# Interface mutations in a nanobody designed against a conjugal transfer protein

Target, a sequence from a *Leuconostoc mesenteroides* conjugal transfer protein: ANSINSISHVGQARLTNTGKTLNSEQTTTKVAKFTKQFAQKYVSSSTKDMAFLMADPVGLDGAVDFVSLDDSSIKVSGTSKNPIVTATITVKVHDSDITQVQTIRLYLKQQDSTYFVTKFIQA

Starting nanobody (VHH): QVQLAESGGGLVQPGGSLRLSCSASGGTGNILVMGWYRQAPGKQRELVASITRTSSGKTNYADSVKGRFTISRDNVEKRVYLEMNNLKPEDTAVYYCNARTIVTQYWGQGTQVTVSS

Structure prediction before any mutation:
């Protein structure tokens, strides 16, 4: 697993001067960015709208509003072609003050310059 | 753990009506969406209707049932109903209750709806 995804891959480059290290850090950064974008889209989308991003599309149909994804919670493992991501998201139940916190796990497959979610589960 | 129990399926003539009911029990506090899916033989399971736990109770319907089916919930959000009017033979399927948290889904055992002349 690529283990350089701790704090240094979020907004900072810890090691930027080698091809392999930069490629792993770039992959971790791309995966983290995808995960944030996916989480926002997932919580706001219908099941039909998620079909282009995930194998078994499921949407929450506006039941919650996205609040945040904790950048420090993002852990990337697996391979560059098939990353596995664990992250903690916070959502708010729509039209309420009730929040829910959930750690999620995404199994990804690289497709060109982006990713496709092959499995999405509770971590 | 959430348990879902469906009732109300059966045999009905085209143009008729049925009302499905689904009760949820157990740890229901994290449920965000409840709804109904159906699966006809040889086809993939498809969403029929869903309703959110929010105060507004946002609903979604498959295009094929809009105007004919109505999803609703009781006051305490532990039960959902599907009122099915003007039923057609193509509505024949096993209907499954579904409940979702952020990532977890629960399914009922299903109830058969058969529309035949």
């Amino acid at each position: 697993a690529n283990s350089i995804n701790s704090i240094s891959h979020v907004g900072q480059a810890r090691l930027t001067n080698t091809g392999k290290t930069l490629n792993s850090e770039q992959t971790t950064t791309k995966v983290a960015k995808f995960t944030k974008q996916f989480a926002q889209k997932y919580v706001s989308s219908s099941t039909k709208d998620m079909a282009f991003l995930m194998a078994d599309p499921v949407g929450l149909d506006g039941a919650v509003d996205f609040v945040s994804l904790d950048d420090s919670s993002i852990k990337v493992s697996g391979t560059s072609k098939n990353p596995i991501v664990t992250a903690t998201i916070t959502v708010k139940v729509h039209d309420s003050d009730i929040t829910q916190v959930q750690t999620i796990r995404l199994y990804l497959k690289q497709q060109d310059s982006t990713y496709f979610v092959t499995k999405f589960i509770q971590a | 753990q959430v348990q879902l129990a469906e009732s109300g399926g059966g045999l009905v003539q085209p143009g008729g009506s049925l009302r499905l009911s689904c009760s949820a029990s157990g740890g229901t506090g994290n449920i965000l969406v409840m709804g109904w899916y159906r699966q006809a033989p040889g086809k993939q399971r498809e969403l029929v209707a869903s309703i959110t736990r929010t105060s507004s109770g946002k609903t979604n319907y498959a295009d094929s049932v809009k105007g004919r089916f109505t999803i609703s919930r009781d006051n305490v959000e532990k039960r959902v109903y599907l009122e099915m009017n003007n039923l057609k033979p193509e509505d024949t399927a096993v209907y499954y209750c579904n409940a979702r948290t952020i990532v977890t889904q629960y399914w009922g055992q299903g109830t058969q709806v058969t529309v035949s002349s």

Residues are numbered sequentially along each chain, without an antibody numbering scheme. All structures were computed, so every binding effect is a prediction rather than a measurement.

The site spanned helix, strand and loop residues of the target. In the starting design, CDR1 residue L32 lay against target L60 and V64, and V33 against target L60. In CDR2, T52 and T54 met target A63, with T54 also reaching target H94. CDR3 residues R100, I102, V103 and Q105 covered a surface including target Y42, V58, V91 and F120.

## 1. K58H

K58H presumably made the nanobody a poorer binder than the starting design, which was retained. Binder K58, in CDR2, had only grazed target D61 and G62, and the variant could not be placed reliably on the target. Losing a positive charge near the aspartate may have mattered, but such faint contact explains little.

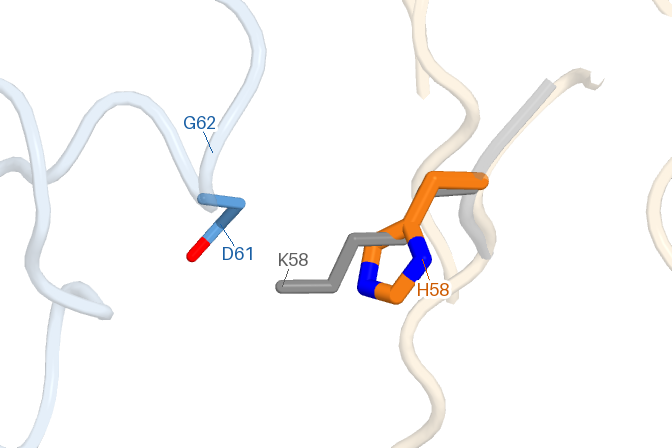
K58H overlaid on the earlier pose near target D61 and G62, with the old side chain gray, the new one orange and target residues blue. Here and below, any dashes link polar atoms that lie close in one sampled model; only those that persist from model to model count as bonds in the text.

## 2. L32Y/R100Q/I102L

The model suggested that L32Y/R100Q/I102L enhanced recognition of the target, and all three mutations were carried forward. Binder Y32 kept target V64, exchanged L60 for V93 and hydrogen-bonded to target Q100, something leucine's side chain cannot do. Binder L102 preserved the backbone hydrogen bond to target Y42 and the packing against target V91 and Q102.

Binder Q100 stayed against target V58 but lost the arginine's hydrogen bond to the target G59 backbone and its salt bridge with target D61. Binder K58 now paired with that aspartate instead. No single mutation could be credited.

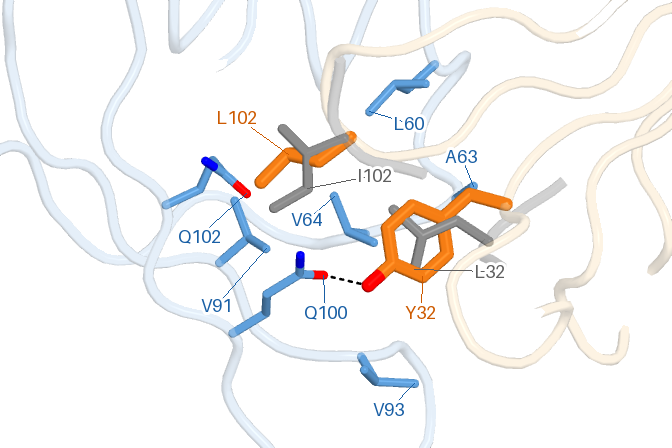
I102L and L32Y with target L60, V64, V91, V93, Q100 and Q102.

## 3. Y32M/T52I/Q100K

For binding to the target, Y32M/T52I/Q100K was predicted to be very harmful. No dependable binding mode emerged. Methionine lacked the hydroxyl that binder Y32 offered target Q100, isoleucine added bulk against target A63, and lysine brought a charge beside hydrophobic target V58. Any of these could have contributed.

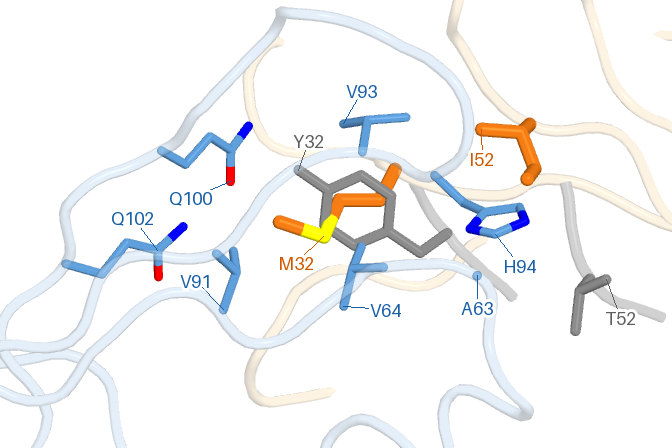
Y32M and T52I with target A63, V64, V93 and Q100.

## 4. V33P/T52H

The computed effect of V33P/T52H on binding was strongly negative. Binder V33 had rested on target L60 and binder T52 on target A63, but the variant's position was uncertain. Proline may have distorted the end of CDR1, or histidine may have crowded the target loop.

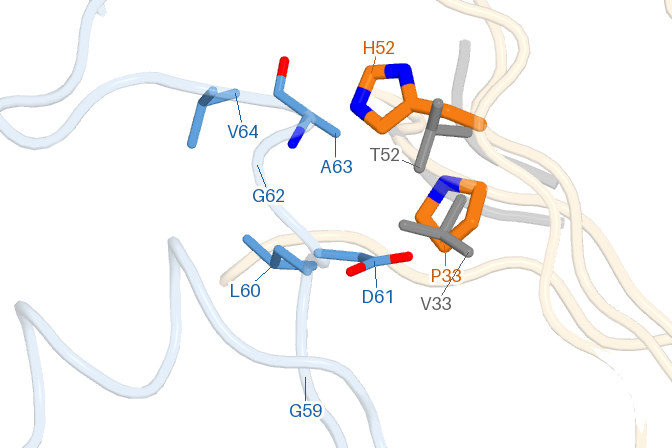
T52H and V33P overlaid on the earlier pose near target L60, D61 and A63.

## 5. K58H/T101L

With K58H/T101L swapped in, the nanobody became a stronger predicted binder, and both mutations were kept. Binder H58 replaced the lysine's salt bridge to target D61 with a hydrogen bond. Binder L101, like the threonine before it, only brushed target Y42 and L60, while binder S55 lost a hydrogen bond to target D95.

These contacts did not account for the gain. Since K58H alone had been unfavorable in the starting design, the difference presumably came from T101L, the mutations adopted in variant 2, or their combination with histidine.

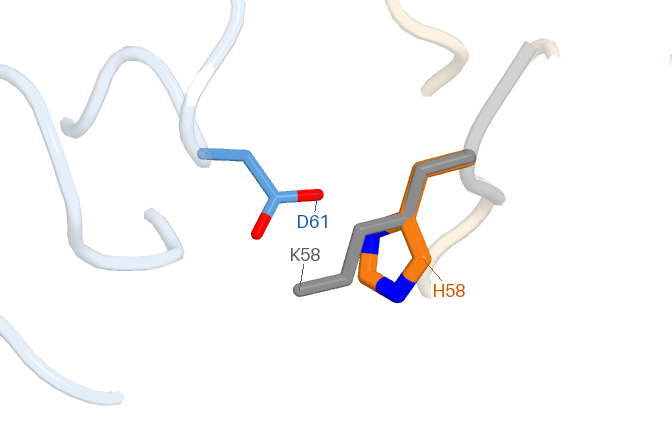
K58H beside target D61.

## 6. V33P/T52A/V103P

One would expect V33P/T52A/V103P to bind much more weakly than the best design so far. It gave no trustworthy complex. Binder V33 had touched target L60, T52 had met target D61 and A63, and V103 had covered target F120, I121 and Q122. The prolines may have bent the backbone away from these surfaces, while alanine offered less to pack with.

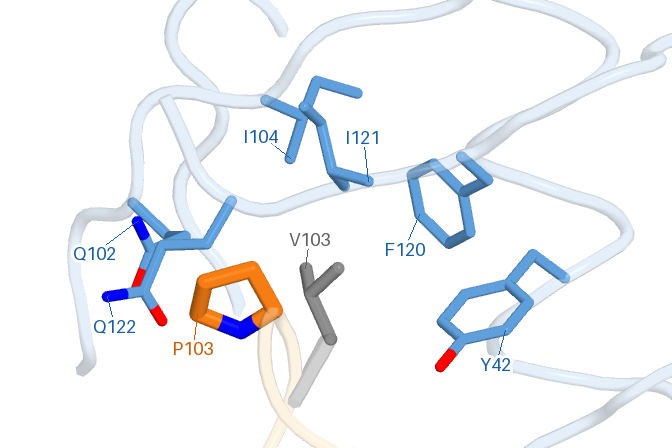
V103P overlaid on the earlier pose near target F120, I121 and Q122.

## 7. T54Y

In terms of binding, T54Y presumably left the nanobody far inferior to the best design so far. Binder T54 had sat against target A63 and H94, and this mutation alone sufficed to make the docking unreliable. The aromatic ring was probably too large for the space between these target loops.

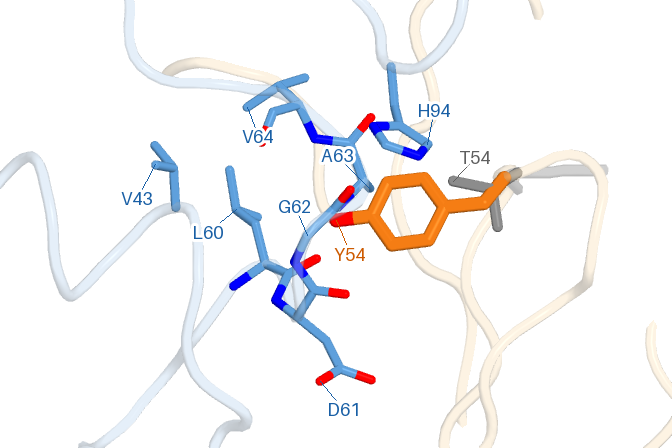
T54Y overlaid on the earlier pose near target A63, V64 and H94.

## 8. T104Q/Q105Y

The model suggested that T104Q/Q105Y severely hindered recognition. In CDR3, T104 had hydrogen-bonded to target Q122, and Q105 had skimmed target V58. No clear arrangement was found for the variant. Glutamine's longer reach may have spoiled the hydrogen bond, or the tyrosine may have fitted poorly.

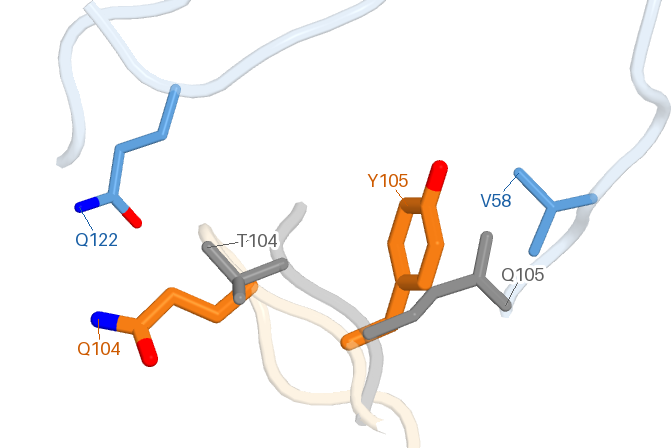
Q105Y and T104Q overlaid on the earlier pose near target V58 and Q122.

## 9. Y32N/Q105Y

Y32N/Q105Y was predicted to be highly detrimental to binding, and the interface was left undefined. Asparagine can form hydrogen bonds but was probably too short to replace binder Y32 against target V64, V93 and Q100. Q105Y, near target V58, was shared with variant 8 and could also have been responsible.

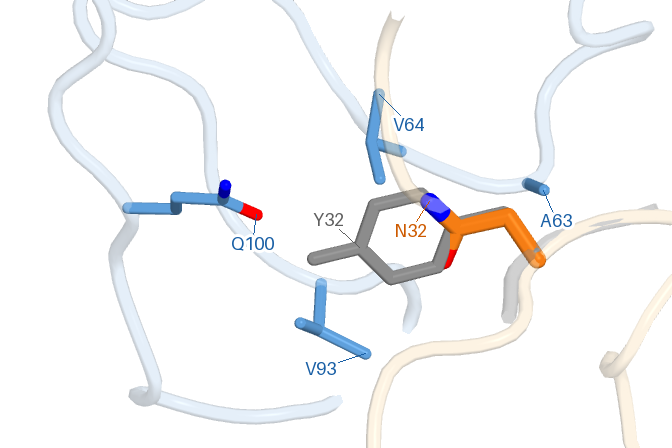
Y32N overlaid on the earlier pose near target V64, V93 and Q100.

## 10. Y32K/T54V/S55N

The modeled effect of Y32K/T54V/S55N was sharply negative, with no convincing placement on the target. Lysine put a charge where the ring of binder Y32 had met target V64 and V93. Valine kept the shape of binder T54 but removed its hydroxyl near target A63 and H94. Binder S55 had no persistent contact to lose.

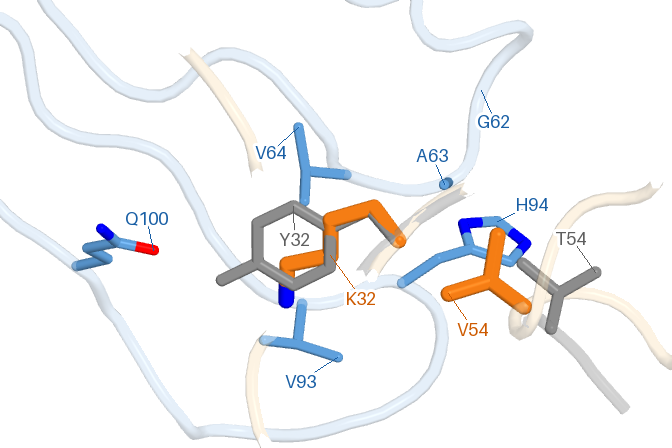
Y32K and T54V overlaid on the earlier pose near target A63, V64, V93 and H94.

## 11. S55T/L102G/V103P

Introducing S55T/L102G/V103P gave a much weaker predicted binder, whose orientation remained unresolved. Glycine removed the binder side chain that had lain against target V91, Q100 and Q102, and proline altered the neighboring position over target F120, I121 and Q122. These CDR3 changes seemed likelier causes than the conservative mutation at binder S55, which lacked a stable target contact.

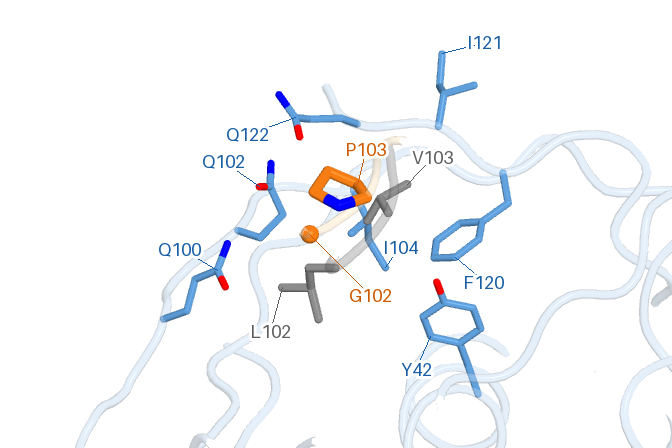
L102G and V103P overlaid on the earlier pose near target Y42, Q102, F120 and I121.

## 12. Y32T/T54S

One would expect Y32T/T54S to bind far less tightly than the best design so far. The complex could not be modeled with confidence. Both binder positions kept a hydroxyl but shrank, plausibly reducing contact with target V64 and V93 at position 32, and with target A63 and H94 at position 54.

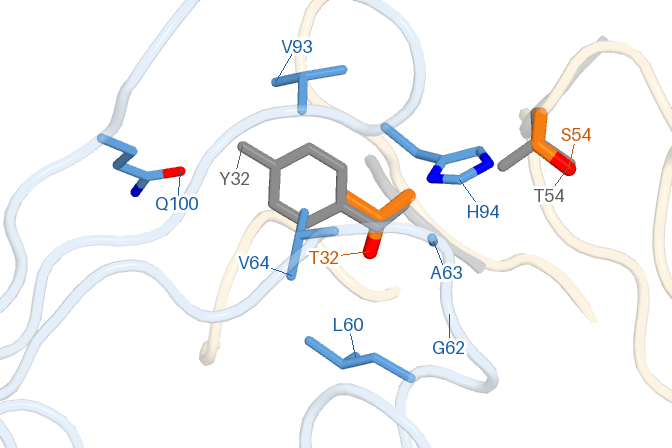
Y32T and T54S overlaid on the earlier pose near target A63, V64, V93 and H94.

## 13. R53M

R53M presumably made the binder far superior to the best design so far, and it was carried forward. Neither arginine nor methionine at this CDR2 position touched the target consistently. The neighboring binder T54, however, gained a hydrogen bond to the target A63 backbone and left target H94. The benefit may therefore have been indirect, through a reseating of CDR2, although the contacts did not establish this.

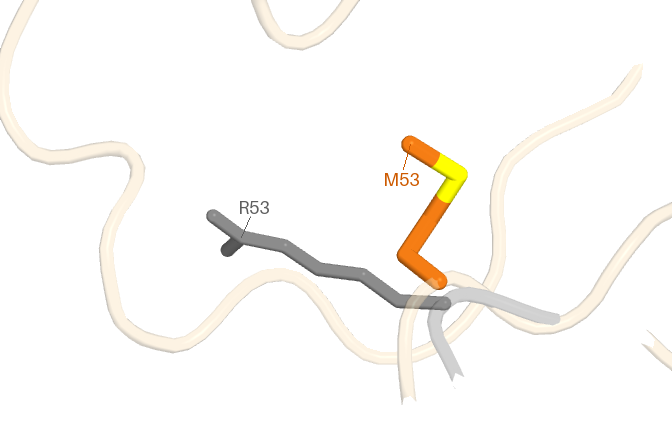
R53M, with no target residue close enough to be drawn.

## 14. Y32L/T52G/H58K

The model suggested that Y32L/T52G/H58K greatly impaired recognition. Binder L32 returned to target L60 and V64 without the hydrogen bond to target Q100, and binder L102 also lost touch with that glutamine. Glycine at binder position 52 gave up the packing against target D61 and A63. Binder K58 regained its salt bridge with target D61, but this apparently could not offset the losses.

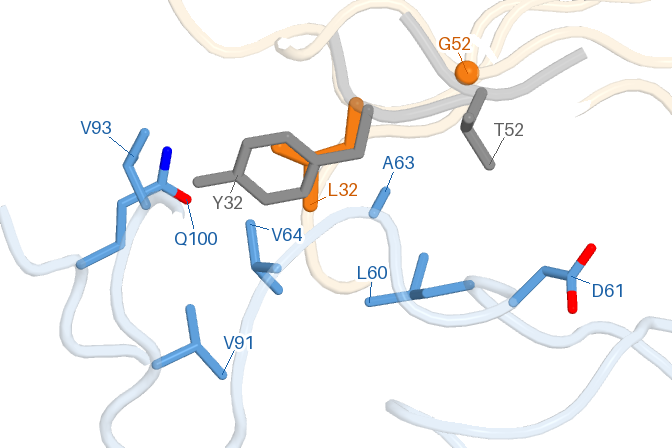
Y32L and T52G with target L60, D61, A63, V64 and Q100.

## 15. T52S/T54V/L102P

For binding, T52S/T54V/L102P was computed to be very damaging, and no reliable interface formed. Serine trimmed the binder side chain facing target D61 and A63, and valine lacked the hydroxyl that binder T54 probably used to bond to the target A63 backbone. Proline has no amide hydrogen and restricts the chain, so it may have disrupted the backbone bond between binder L102 and target Y42.

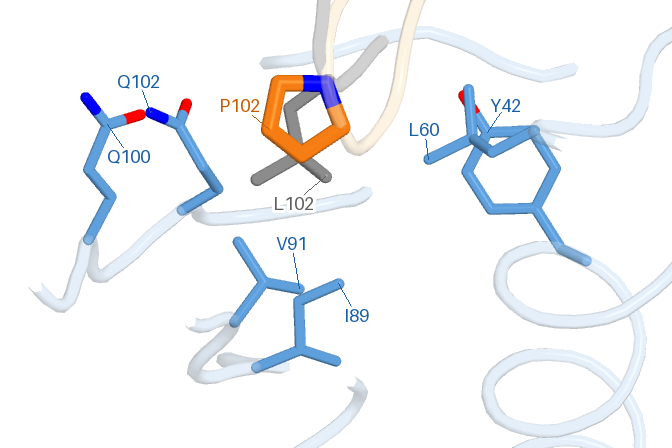
L102P with target Y42, I89, V91, Q100 and Q102.

## 16. T54R/L102E

The predicted effect of T54R/L102E on binding was markedly negative, with no well-defined bound state. Arginine replaced the compact binder T54 against target A63. Glutamate put a carboxylate where binder L102 had nestled against target I89, V91, Q100 and Q102, and burying charge on this partly hydrophobic surface was probably costly.

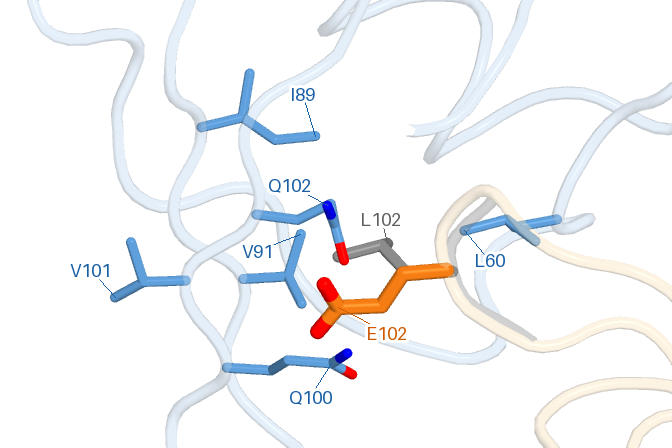
L102E overlaid on the earlier pose near target I89, V91, Q100 and Q102.

## 17. Q100Y

Swapping in Q100Y produced a substantially weaker predicted binder. By this stage, binder Q100 hydrogen-bonded to target Y42 as well as touching target V58. Tyrosine kept V58 and added target L60 but lost the hydrogen bond. Elsewhere, binder H58 bonded to the target D61 backbone, and binder K66 came close to the like-charged target K48. The lost bond and possible repulsion may have outweighed the new contacts.

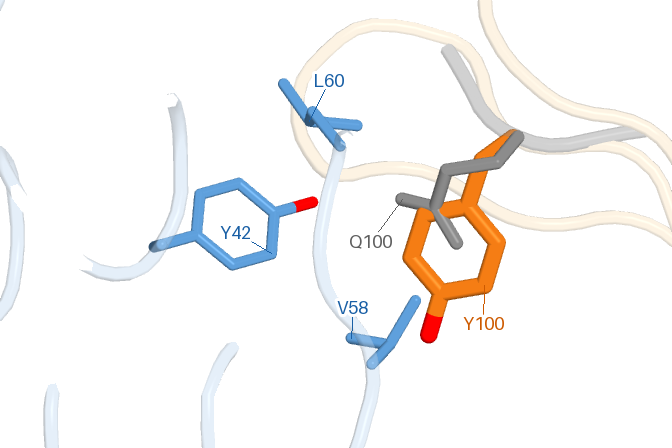
Q100Y with target Y42, V58 and L60.

## 18. T52Y/Q100R

One would expect T52Y/Q100R to bind much more weakly than the best design so far. Its placement was indeterminate. Tyrosine may have been too bulky where binder T52 met target D61 and A63. Restoring the original arginine at binder position 100 removed the glutamine that bonded to target Y42, and target D61 was now engaged by binder H58.

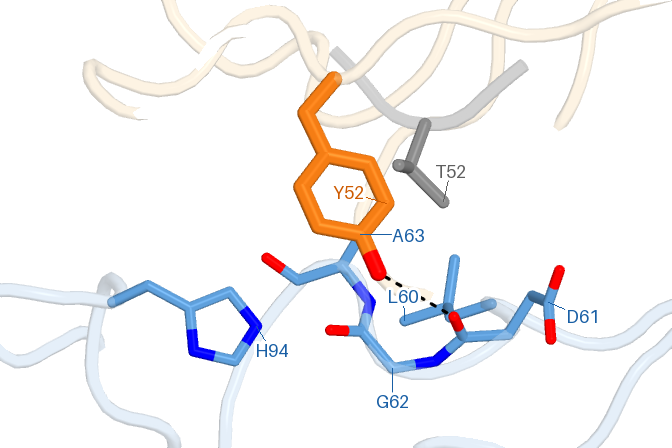
T52Y with target L60, D61, A63 and H94.

## Best design and the target's preferences

The best design was variant 13, carrying L32Y/R53M/K58H/R100Q/T101L/I102L. It was predicted to bind far better than the starting nanobody, through a confidently modeled interface.

Final sequence: QVQLAESGGGLVQPGGSLRLSCSASGGTGNIYVMGWYRQAPGKQRELVASITMTSSGHTNYADSVKGRFTISRDNVEKRVYLEMNNLKPEDTAVYYCNAQLLVTQYWGQGTQVTVSS

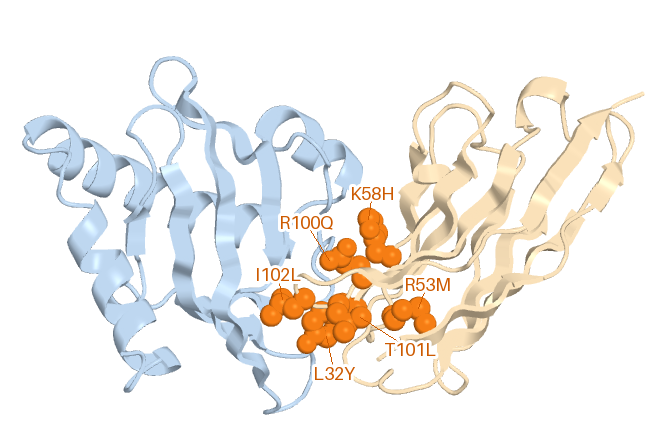
The final complex, with the target pale blue, the binder pale orange and side chains that differ from the start as orange spheres.

In CDR3, the predictions favor an aliphatic residue at binder position 102, with leucine against target I89, V91, Q100 and Q102 and its backbone bonded to target Y42. They favor valine at 103 over target F120, I121 and Q122, threonine at 104 bonded to target Q122, and glutamine at 100 between target Y42 and V58. In CDR1, they favor Y32, which combines packing on target V64 with a hydrogen bond to target Q100, and V33 against target L60.

In CDR2, the predictions favor compact threonines at 52 and 54 against target A63, and methionine over arginine at the noncontacting position 53. H58 serves as a partner for target D61, though it was favored only alongside L101 and the earlier mutations. The framework also contributes: binder L47 meets target T47, binder N60 hydrogen-bonds to target D61, and binder D63 forms a salt bridge with target K48.

The clearest changes to avoid are tyrosine at binder position 54 or 100, each strongly disfavored on its own. Prolines at 33, 102 or 103, charge at 32 or 102, smaller residues at 32, and any replacement tried at 52 also accompanied large predicted losses, but only in combinations, so their individual costs remain uncertain.